Q: The target is a bacterial acyl carrier protein: MAVTKDEVFKKVQAALVDALGVDEEEVTPEATMVGDLGAESIDFLDIVFKLEKGFGIEIPRKELAPEDILTNAEYVKDGKVTPAGITELKKRMPFVNFTKFEANPNVREFSNLLTVGDLCRYVEGKVGAV

The starting antibody Fv, numbered sequentially along its heavy (HC) and light (LC) chains, is: VH: QVQLQESGPGLVKPSETLSLTCTVSGFSVSRHYWHWVRQAPGKGLEWLGVILGDGFTFYNTPFTSRLTISVDTSKNQFSLKLSSVTAADTAVYYCARMGGGDRAHWGQGTLVTVSS VL: EIVLTQSPDFQSVTPKEKVTITCRASQSVISYLHWYQQKPDQSPKLLIKHVSQLQSGIPSRFSGSGSGTDFTLTINSLEAEDAATYYCQQGNELPLTFGQGTKLEIK

A model of the two together, with the target as the first chain:
Amino acid sequence: MAVTKDEVFKKVQAALVDALGVDEEEVTPEATMVGDLGAESIDFLDIVFKLEKGFGIEIPRKELAPEDILTNAEYVKDGKVTPAGITELKKRMPFVNFTKFEANPNVREFSNLLTVGDLCRYVEGKVGAV
Amino acid sequence: QVQLQESGPGLVKPSETLSLTCTVSGFSVSRHYWHWVRQAPGKGLEWLGVILGDGFTFYNTPFTSRLTISVDTSKNQFSLKLSSVTAADTAVYYCARMGGGDRAHWGQGTLVTVSS
Amino acid sequence: EIVLTQSPDFQSVTPKEKVTITCRASQSVISYLHWYQQKPDQSPKLLIKHVSQLQSGIPSRFSGSGSGTDFTLTINSLEAEDAATYYCQQGNELPLTFGQGTKLEIK
């Protein structure tokens, strides 16, 4: 049976409710993982584990948390991600819309970029959802 | 309201095992991740490790051989065991849920003294 | 492991003055930098999450700024109740680490 996009959303929502202790109604496609739902770096370990178990997939951490790019002096200068860094982020995370981030590529704004919808699109790609 | 409370012996002999329990109320221990942090007298905070609600653990490097963190979902508790203790392990031990806003909760702390 | 170095270690200050505490990370923590307040015989209390997000119930005289490796906690117009030890903490990677602390005393 193919996994539907609605089934992906419901499972992702349940995983986030469990991992973050948020209410179901707070978990909307537009909600940011960090800014709206309060996720920290360690929360992503738990979220990844729950998603891997729930969907039977593997999720390399660097695909959701590109710390190797964001801490690299070639890709970050004066608190801003360089054009080369943006290129690497887009390759790593094609499921994310970088339009607003490109306009003001402040590293601290990266934490407000990833949405629940982005996470769902990532999982949809991994499981081939229809 | 989430509340955390540490319990366990306040005195432990050198070379023995320090054992503490954190009782969580107002939230299921299985639904989040839980930390142990300690503070030696007059010193700063030192992170010891974390356990996720499903039993996955990560320990701070100096403690990987001596530290065990576990969860007991039937009692809504998580626990710390630190083996082969010395006087250097004398500290106030805190259990914590280290989240933002209303999700950041710390126990009151319990002093454990390692002494003959 | 990411080492956080705070400055100063200790400061004695007069009420209503502005206080600045710095935290320098040995490598970038992006924006996963938090500030705690600890009063004598009390548990640490989260003041600021993610550099600048002031927590509920924390007075607006507290603010945070910075990114990458250099971060600042500012207390505008210090009050007597702010006498405490302040810690920065990084959540970018495991193991989580704290700065060594900055003790503020008020005359």
């Amino acid at each position: 049976m193919a996994v539907t996009k609605d089934e992906v959303f419901k499972k992702v929502q349940a995983a986030l409710v469990d991992a973050l202790g948020v209410d179901e109604e707070e978990v909307t496609p537009e909600a940011t993982m960090v800014g709206d739902l309060g996720a920290e770096s360690i929360d992503f370990l738990d979220i990844v584990f729950k998603l891997e178990k729930g969907f039977g997939i593997e999720i390399p951490r660097k695909e959701l948390a590109p710390e190797d790019i964001l801490t690299n002096a070639e890709y970050v200068k004066d608190g801003k991600v360089t054009p080369a860094g943006i290129t690497e982020l887009k390759k790593r995370m094609p499921f994310v819309n970088f339009t607003k981030f490109e306009a003001n590529p402040n590293v601290r704004e990266f934490s407000n970029l990833l949405t629940v919808g982005d996470l769902c699109r990532y999982v949809e790609g991994k499981v081939g959802a229809v | 309201q989430v509340q955390l409370q540490e319990s366990g012996p306040g005195l432990v002999k050198p070379s023995e095992t320090l054992s503490l329990t954190c009782t969580v109320s107002g939230f299921s221990v299985s639904r989040h991740y839980w930390h142990w942090v300690r503070q030696a007298p007059g010193k700063g905070l030192e992170w010891l490790g974390v356990i996720l609600g499903d039993g996955f653990t990560f320990y701070n490097t100096p403690f990987t051989s001596r530290l065990t963190i576990s969860v007991d979902t039937s009692k809504n508790q998580f626990s710390l065991k630190l083996s082969s203790v010395t006087a250097a392990d004398t500290a106030v031990y805190y259990c914590a849920r280290m989240g933002g806003g209303d999700r950041a909760h710390w126990g009151q702390g319990t002093l454990v003294t390692v002494s003959s | 492991e990411i080492v956080l170095t705070q400055s100063p270690d200790f400061q004695s200050v007069t009420p209503k003055e502005k206080v600045t505490i710095t935290c320098r990370a040995s490598q970038s923590v992006i924006s996963y930098l938090h500030w705690y307040q600890q009063k004598p015989d009390q548990s640490p209390k989260l003041l600021i999450k993610h550099v600048s997000q002031l927590q509920s119930g924390i007075p607006s005289r507290f603010s945070g700024s910075g990114s990458g490796t250099d971060f600042t906690l500012t207390i505008n117009s210090l009050e007597a109740e702010d006498a405490a030890t302040y810690y920065c903490q990084q959540g970018n990677e495991l193991p989580l680490t704290f700065g060594q602390g900055t003790k503020l005393e008020i005359k």

A: Every structure and effect on binding here is a prediction, with nothing measured.

Q: LC Ile30 rests against target Glu67, Leu70 and Val107. Is LC isoleucine 30 to glycine a predicted improvement or a regression?

A: A regression, so the starting design remains the baseline. The variant cannot be placed reliably on the target. Glycine presumably gives up the hydrophobic contact and loosens the loop.

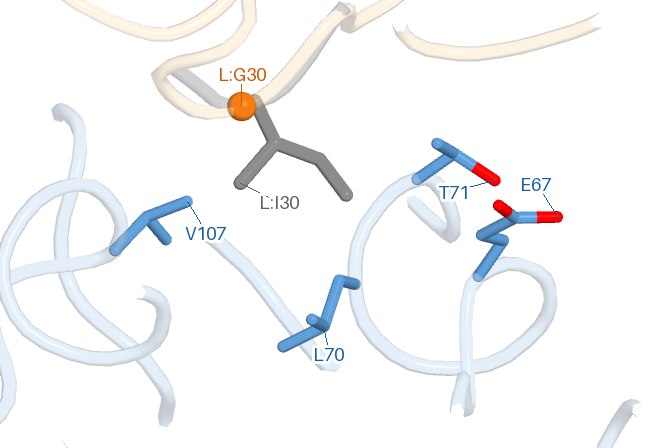
LC isoleucine 30 to glycine, overlaid on the earlier pose, with the old residue gray, the new one orange, and target Glu67, Leu70, Thr71 and Val107 blue. Each close-up shows one of several predicted models, with close polar atoms joined by dashes; only those that persist from model to model count as bonds in the text.

Q: What is the verdict on HC glycine 53 to serine? This CDR-H2 glycine has no consistent target contact.

A: Beneficial in the prediction, and it joins the baseline. Serine hydrogen-bonds to target Asp46 and Lys50. A hydroxyl can both donate and accept, which probably suits this acid-base pair enough to outweigh contacts lost elsewhere, including those to target Gly21.

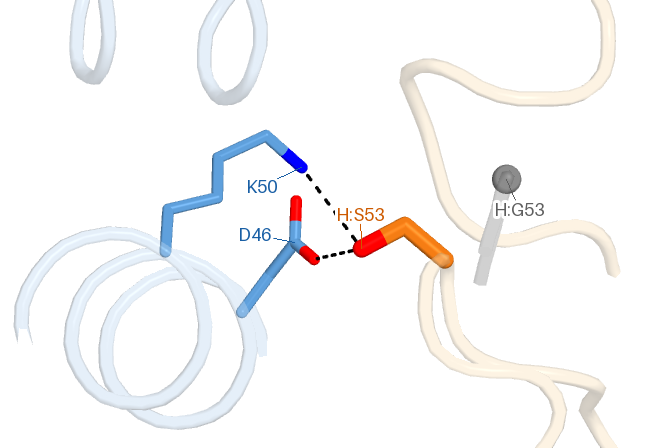
HC glycine 53 to serine, with target Asp46 and Lys50.

Q: Imagine HC serine 53 to aspartate together with HC glycine 100 to leucine. The serine makes those bonds, and the glycine's backbone bonds to target Asp43. How would predicted affinity compare?

A: Far lower, so neither is kept. No dependable pose emerges. Aspartate may repel target Asp46 and leucine may crowd the interface, but their effects cannot be separated.

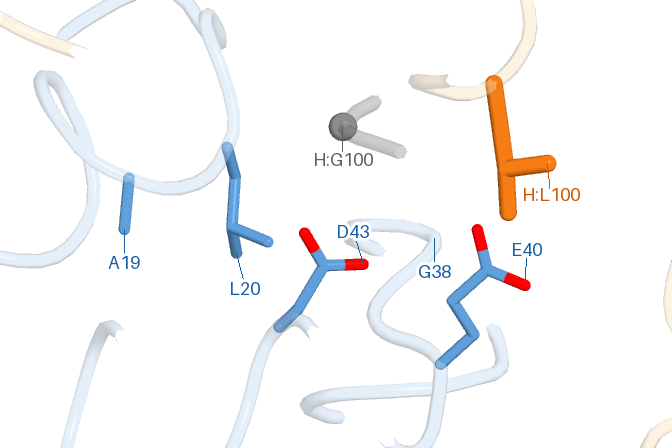
HC glycine 100 to leucine, overlaid on the earlier pose, with target Ala19, Leu20, Gly38, Glu40 and Asp43.

Q: HC Val50 touches target Ile42. Is HC valine 50 to tyrosine positive, negative or null for modelled affinity?

A: Strongly negative, most likely, and valine stays. The variant's placement is uncertain, though a large ring plausibly overfills a space suited to a compact hydrophobic side chain.

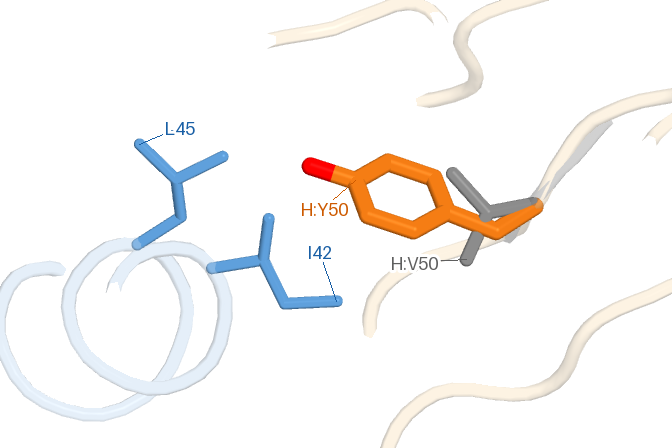
HC valine 50 to tyrosine, with target Ile42 and Leu45.

Q: HC Arg31 forms a salt bridge with target Asp18 and a backbone hydrogen bond to target Lys50, also a partner of HC Ser53. Would predicted binding suffer with HC arginine 31 to glycine plus HC serine 53 to valine?

A: Yes, it is expected to suffer badly, and the baseline stands. There is no trustworthy pose to inspect. Losing the charge, the hydroxyl or both could be responsible.

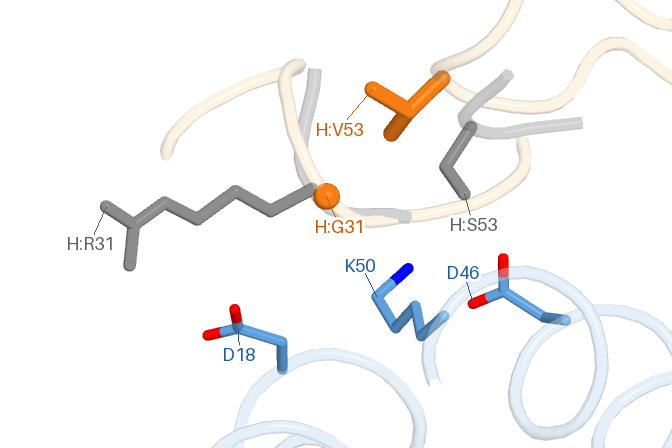
HC arginine 31 to glycine and serine 53 to valine, overlaid on the earlier pose, with target Asp18, Asp46 and Lys50.

Q: HC Asp54 lies against target Phe49. Does HC aspartate 54 to phenylalanine give a stronger predicted binder?

A: No, an about equivalent one, so it is not adopted. The ring reaches target Phe49, Lys50 and Lys53, and neighboring HC Leu52 and Phe56 gain contacts. Why this broader footprint brings no advantage is unclear.

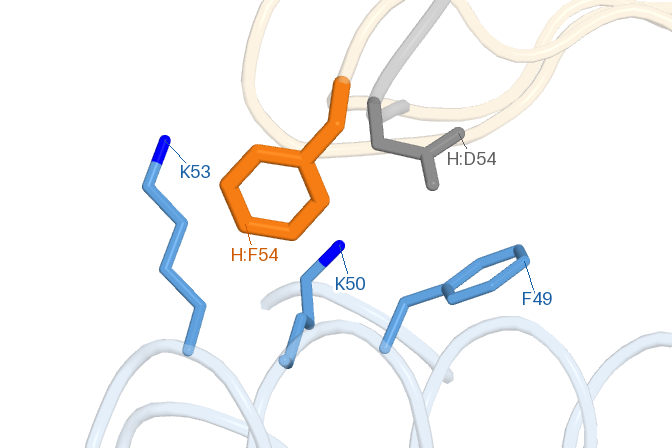
HC aspartate 54 to phenylalanine, with target Phe49, Lys50 and Lys53.

Q: LC Ser31, in CDR-L1, has no steady partner on the target. Is LC serine 31 to tyrosine an improvement or a regression?

A: A predicted improvement, and it is carried forward. Tyrosine settles against target Val34, Val107, Phe110 and Ser111, while CDR-H1 gains contacts with target Asp18 and Gly21. The ring probably covers a largely hydrophobic patch that serine is too small to reach.

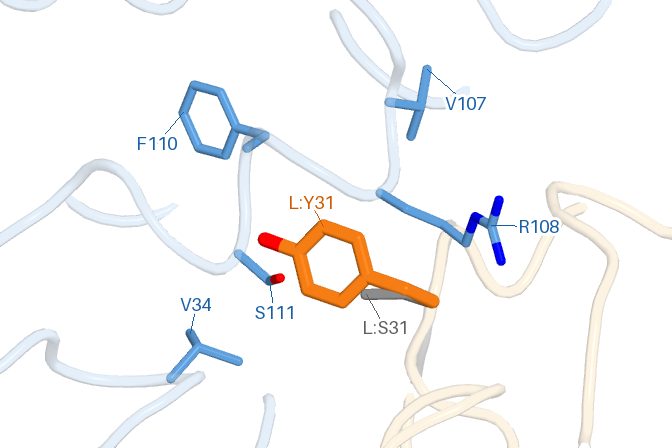
LC serine 31 to tyrosine, with target Val34, Val107, Arg108, Phe110 and Ser111.

Q: LC Val51 touches target Arg108, and the backbone of LC Asn92 bonds to target Ser41. What is the verdict on LC valine 51 to isoleucine with LC asparagine 92 to threonine?

A: Beneficial, as computed, and both enter the baseline. Each position keeps the same contact, so the local picture does not explain the gain. Among shifts elsewhere, HC Asp54 no longer sits close to the like-charged target Asp46. That may help, but neither substitution can take individual credit.

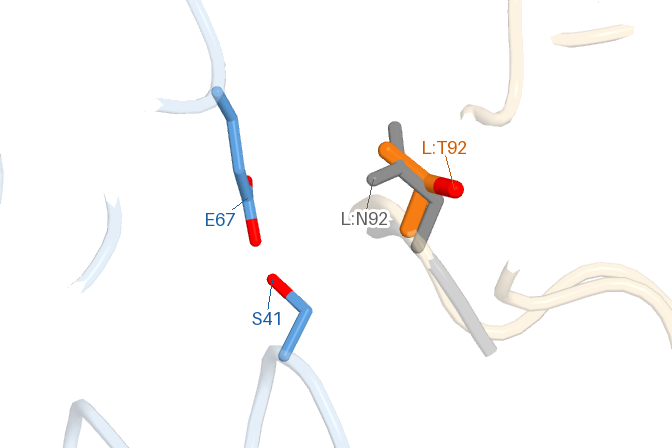
LC asparagine 92 to threonine, with target Ser41 and Glu67.

Q: LC Tyr32 sits against target Glu40, Ser41 and Glu67. With only LC tyrosine 32 to arginine changed, how would predicted affinity compare?

A: Much lower than the baseline's, so tyrosine remains. Arginine forms salt bridges with both glutamates and hydrogen bonds to target Ser41 and the Ala39 backbone, while LC Ser28 loses target Thr71. These contacts hardly account for the drop. Perhaps the bridges cannot repay losing the ring and stripping water from the charges.

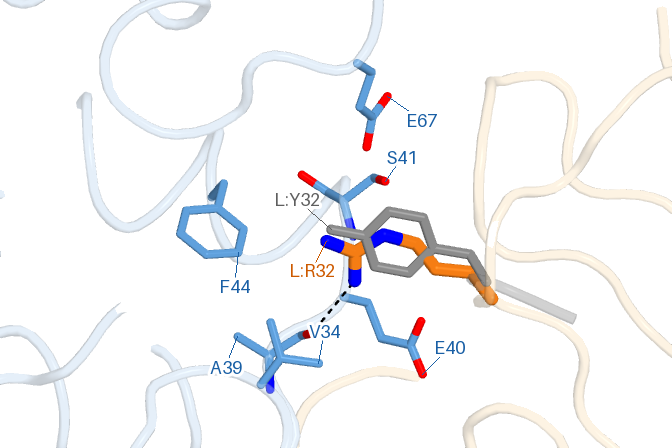
LC tyrosine 32 to arginine, with target Val34, Ala39, Glu40, Ser41, Phe44 and Glu67.

Q: LC Tyr31 now covers target Val34, Val107, Arg108, Phe110 and Ser111. How does LC tyrosine 31 to lysine rate: positive, negative or null?

A: Sharply negative for predicted affinity, and it is set aside. Lysine only grazes target Asn112, the pose shifts, and HC Arg103 loses its salt bridge to target Glu26. With serine and lysine both trailing tyrosine, the patch appears to prefer a broad ring.

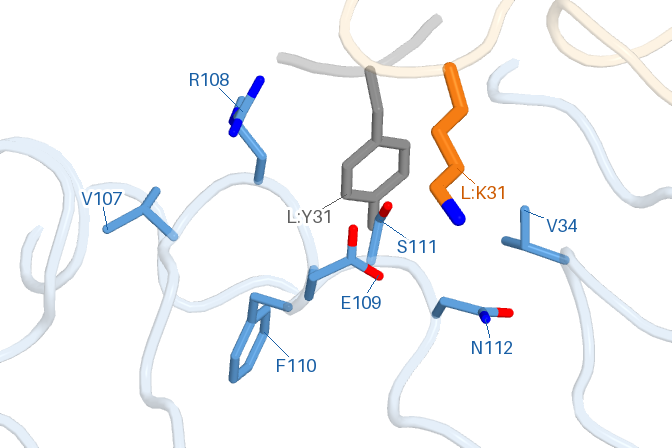
LC tyrosine 31 to lysine, with target Val34 and the stretch from Val107 to Asn112.

Q: HC Asp54 still leans on target Phe49. Would HC aspartate 54 to serine hurt predicted binding?

A: No, binding is expected to improve, making this the baseline. Serine keeps that contact and hydrogen-bonds to target Asp46 through both backbone and side chain. Phenylalanine also removes the charge but brings no gain, so the new bonds seem to matter beyond any relief of repulsion.

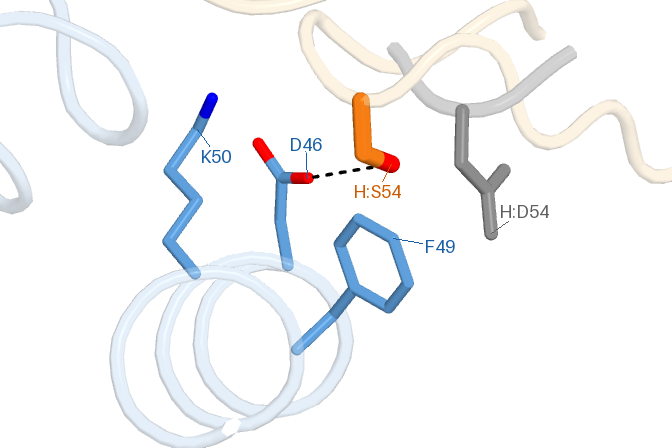
HC aspartate 54 to serine, with target Asp46, Phe49 and Lys50.

Q: LC Tyr32 currently touches target Glu40 and Ser41 and hydrogen-bonds to target Glu67. Is the LC tyrosine 32 to valine variant a stronger predicted binder?

A: No, it is modelled as weaker, and the baseline holds. Valine reaches only target Glu40, and neighboring LC Tyr31 loses target Val107. Taken with the arginine result, this suggests the site suits tyrosine's combination of reach, flat surface and neutral hydroxyl.

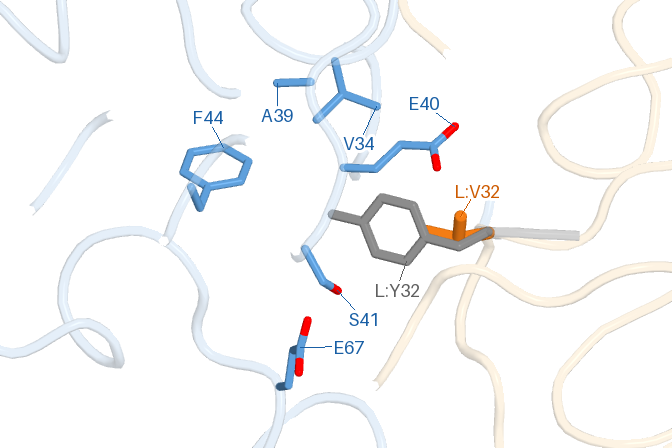
LC tyrosine 32 to valine, with target Val34, Ala39, Glu40, Ser41, Phe44 and Glu67.

Q: HC Ser54 engages target Asp46 and Phe49, while HC Gly100 skims target Leu20, Leu37 and Gly38. Is HC serine 54 to glycine plus HC glycine 100 to aspartate an improvement or a regression?

A: A large predicted regression, so both are dropped. HC Gly54 only brushes target Asp46 and Lys50, HC Asp100 meets target Gly38, and HC Phe58 loses target Leu45. The missing hydrogen bonds could be the cause, as could a new negative charge near an acidic surface.

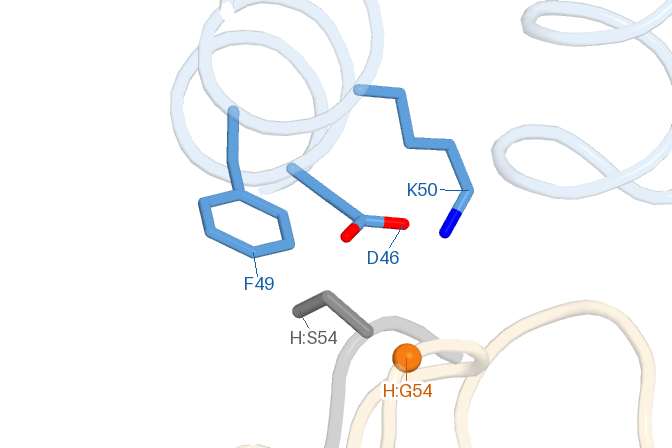
HC serine 54 to glycine, with target Asp46, Phe49 and Lys50.

Q: HC Tyr33 contacts target Ile42 and Asp43, hydrogen-bonding to the latter. What is the verdict on HC tyrosine 33 to serine?

A: Beneficial in the prediction, and it is kept. Serine scarcely reaches either residue, but HC Arg31 gains target Val17, and HC Ser53 adds hydrogen bonds to target Asp46 and the Asp18 backbone. Removing the bulky ring may let the surrounding loops seat better.

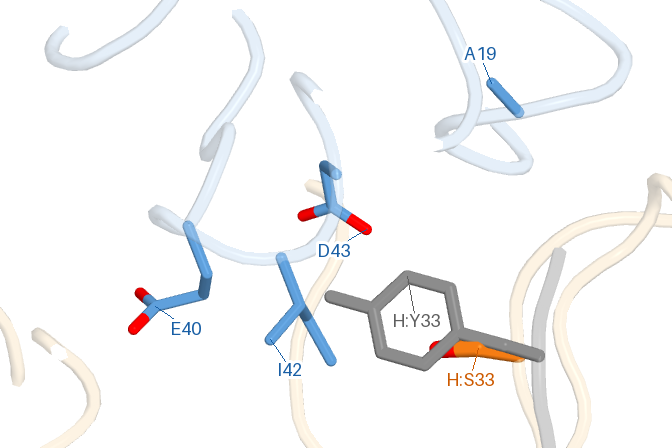
HC tyrosine 33 to serine, with target Ala19, Glu40, Ile42 and Asp43.

Q: HC His32 touches target Leu20 and shares a backbone hydrogen bond with target Asp18. Imagine HC histidine 32 to tryptophan, with HC serine 33 to tyrosine at its lightly engaged neighbor. How would predicted affinity compare?

A: Far lower, leaving the baseline unchanged. Tryptophan keeps the backbone bond but trades target Leu20 for Gly21, and tyrosine bonds to target Asp43 again. HC Arg31 and Ser53 both lose contacts. Restoring tyrosine probably undoes the better seating, while tryptophan's share is uncertain.

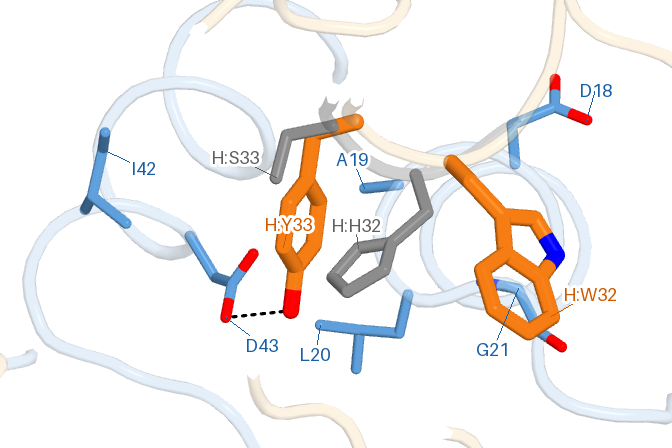
HC histidine 32 to tryptophan and serine 33 to tyrosine, with target Asp18 through Gly21, Ile42 and Asp43.

Q: Which design ranks best overall?

A: The one combining HC Ser33, Ser53 and Ser54 with LC Tyr31, Ile51 and Thr92. It is predicted to bind far better than the start, with a confidently modelled interface.

Its sequence is: VH: QVQLQESGPGLVKPSETLSLTCTVSGFSVSRHSWHWVRQAPGKGLEWLGVILSSGFTFYNTPFTSRLTISVDTSKNQFSLKLSSVTAADTAVYYCARMGGGDRAHWGQGTLVTVSS VL: EIVLTQSPDFQSVTPKEKVTITCRASQSVIYYLHWYQQKPDQSPKLLIKHISQLQSGIPSRFSGSGSGTDFTLTINSLEAEDAATYYCQQGTELPLTFGQGTKLEIK

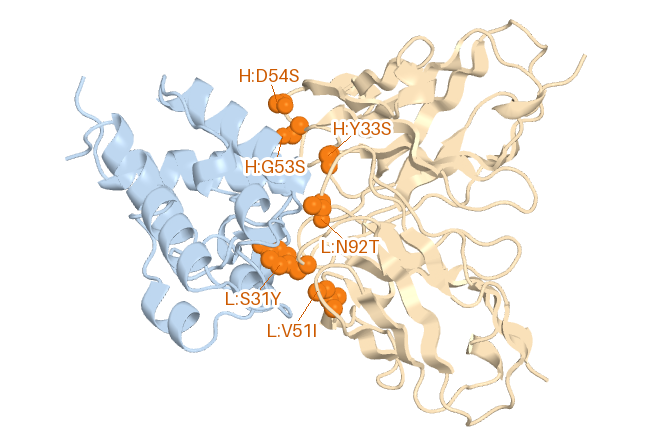
The whole final complex, with the target pale blue, the binder pale orange and side chains that differ from the start as orange spheres.

Q: What does this target want from a binder?

A: On the light chain, the predictions favor hydrophobic and aromatic side chains in CDR-L1: LC Ile30 against target Leu70, LC Tyr31 over target Val34, Val107 and Phe110, and LC Tyr32 beside target Glu40 and Ser41. LC Ile51 and Thr92 are supported only as a pair.

On the heavy chain, they favor small hydroxyl side chains, with HC Ser53 and Ser54 bonding to target Asp46 and HC Ser33 apparently leaving room. HC Arg31 and Arg103 supply salt bridges to target Asp18 and Glu26, respectively.

They argue against stripping LC Ile30 of its side chain, replacing LC Tyr31 or Tyr32 with small or positively charged residues, and putting a large ring at HC Val50. HC Gly100 seems best left alone, though its replacements appear only alongside other substitutions. Extra contacts, even salt bridges, do not by themselves mean better predicted binding.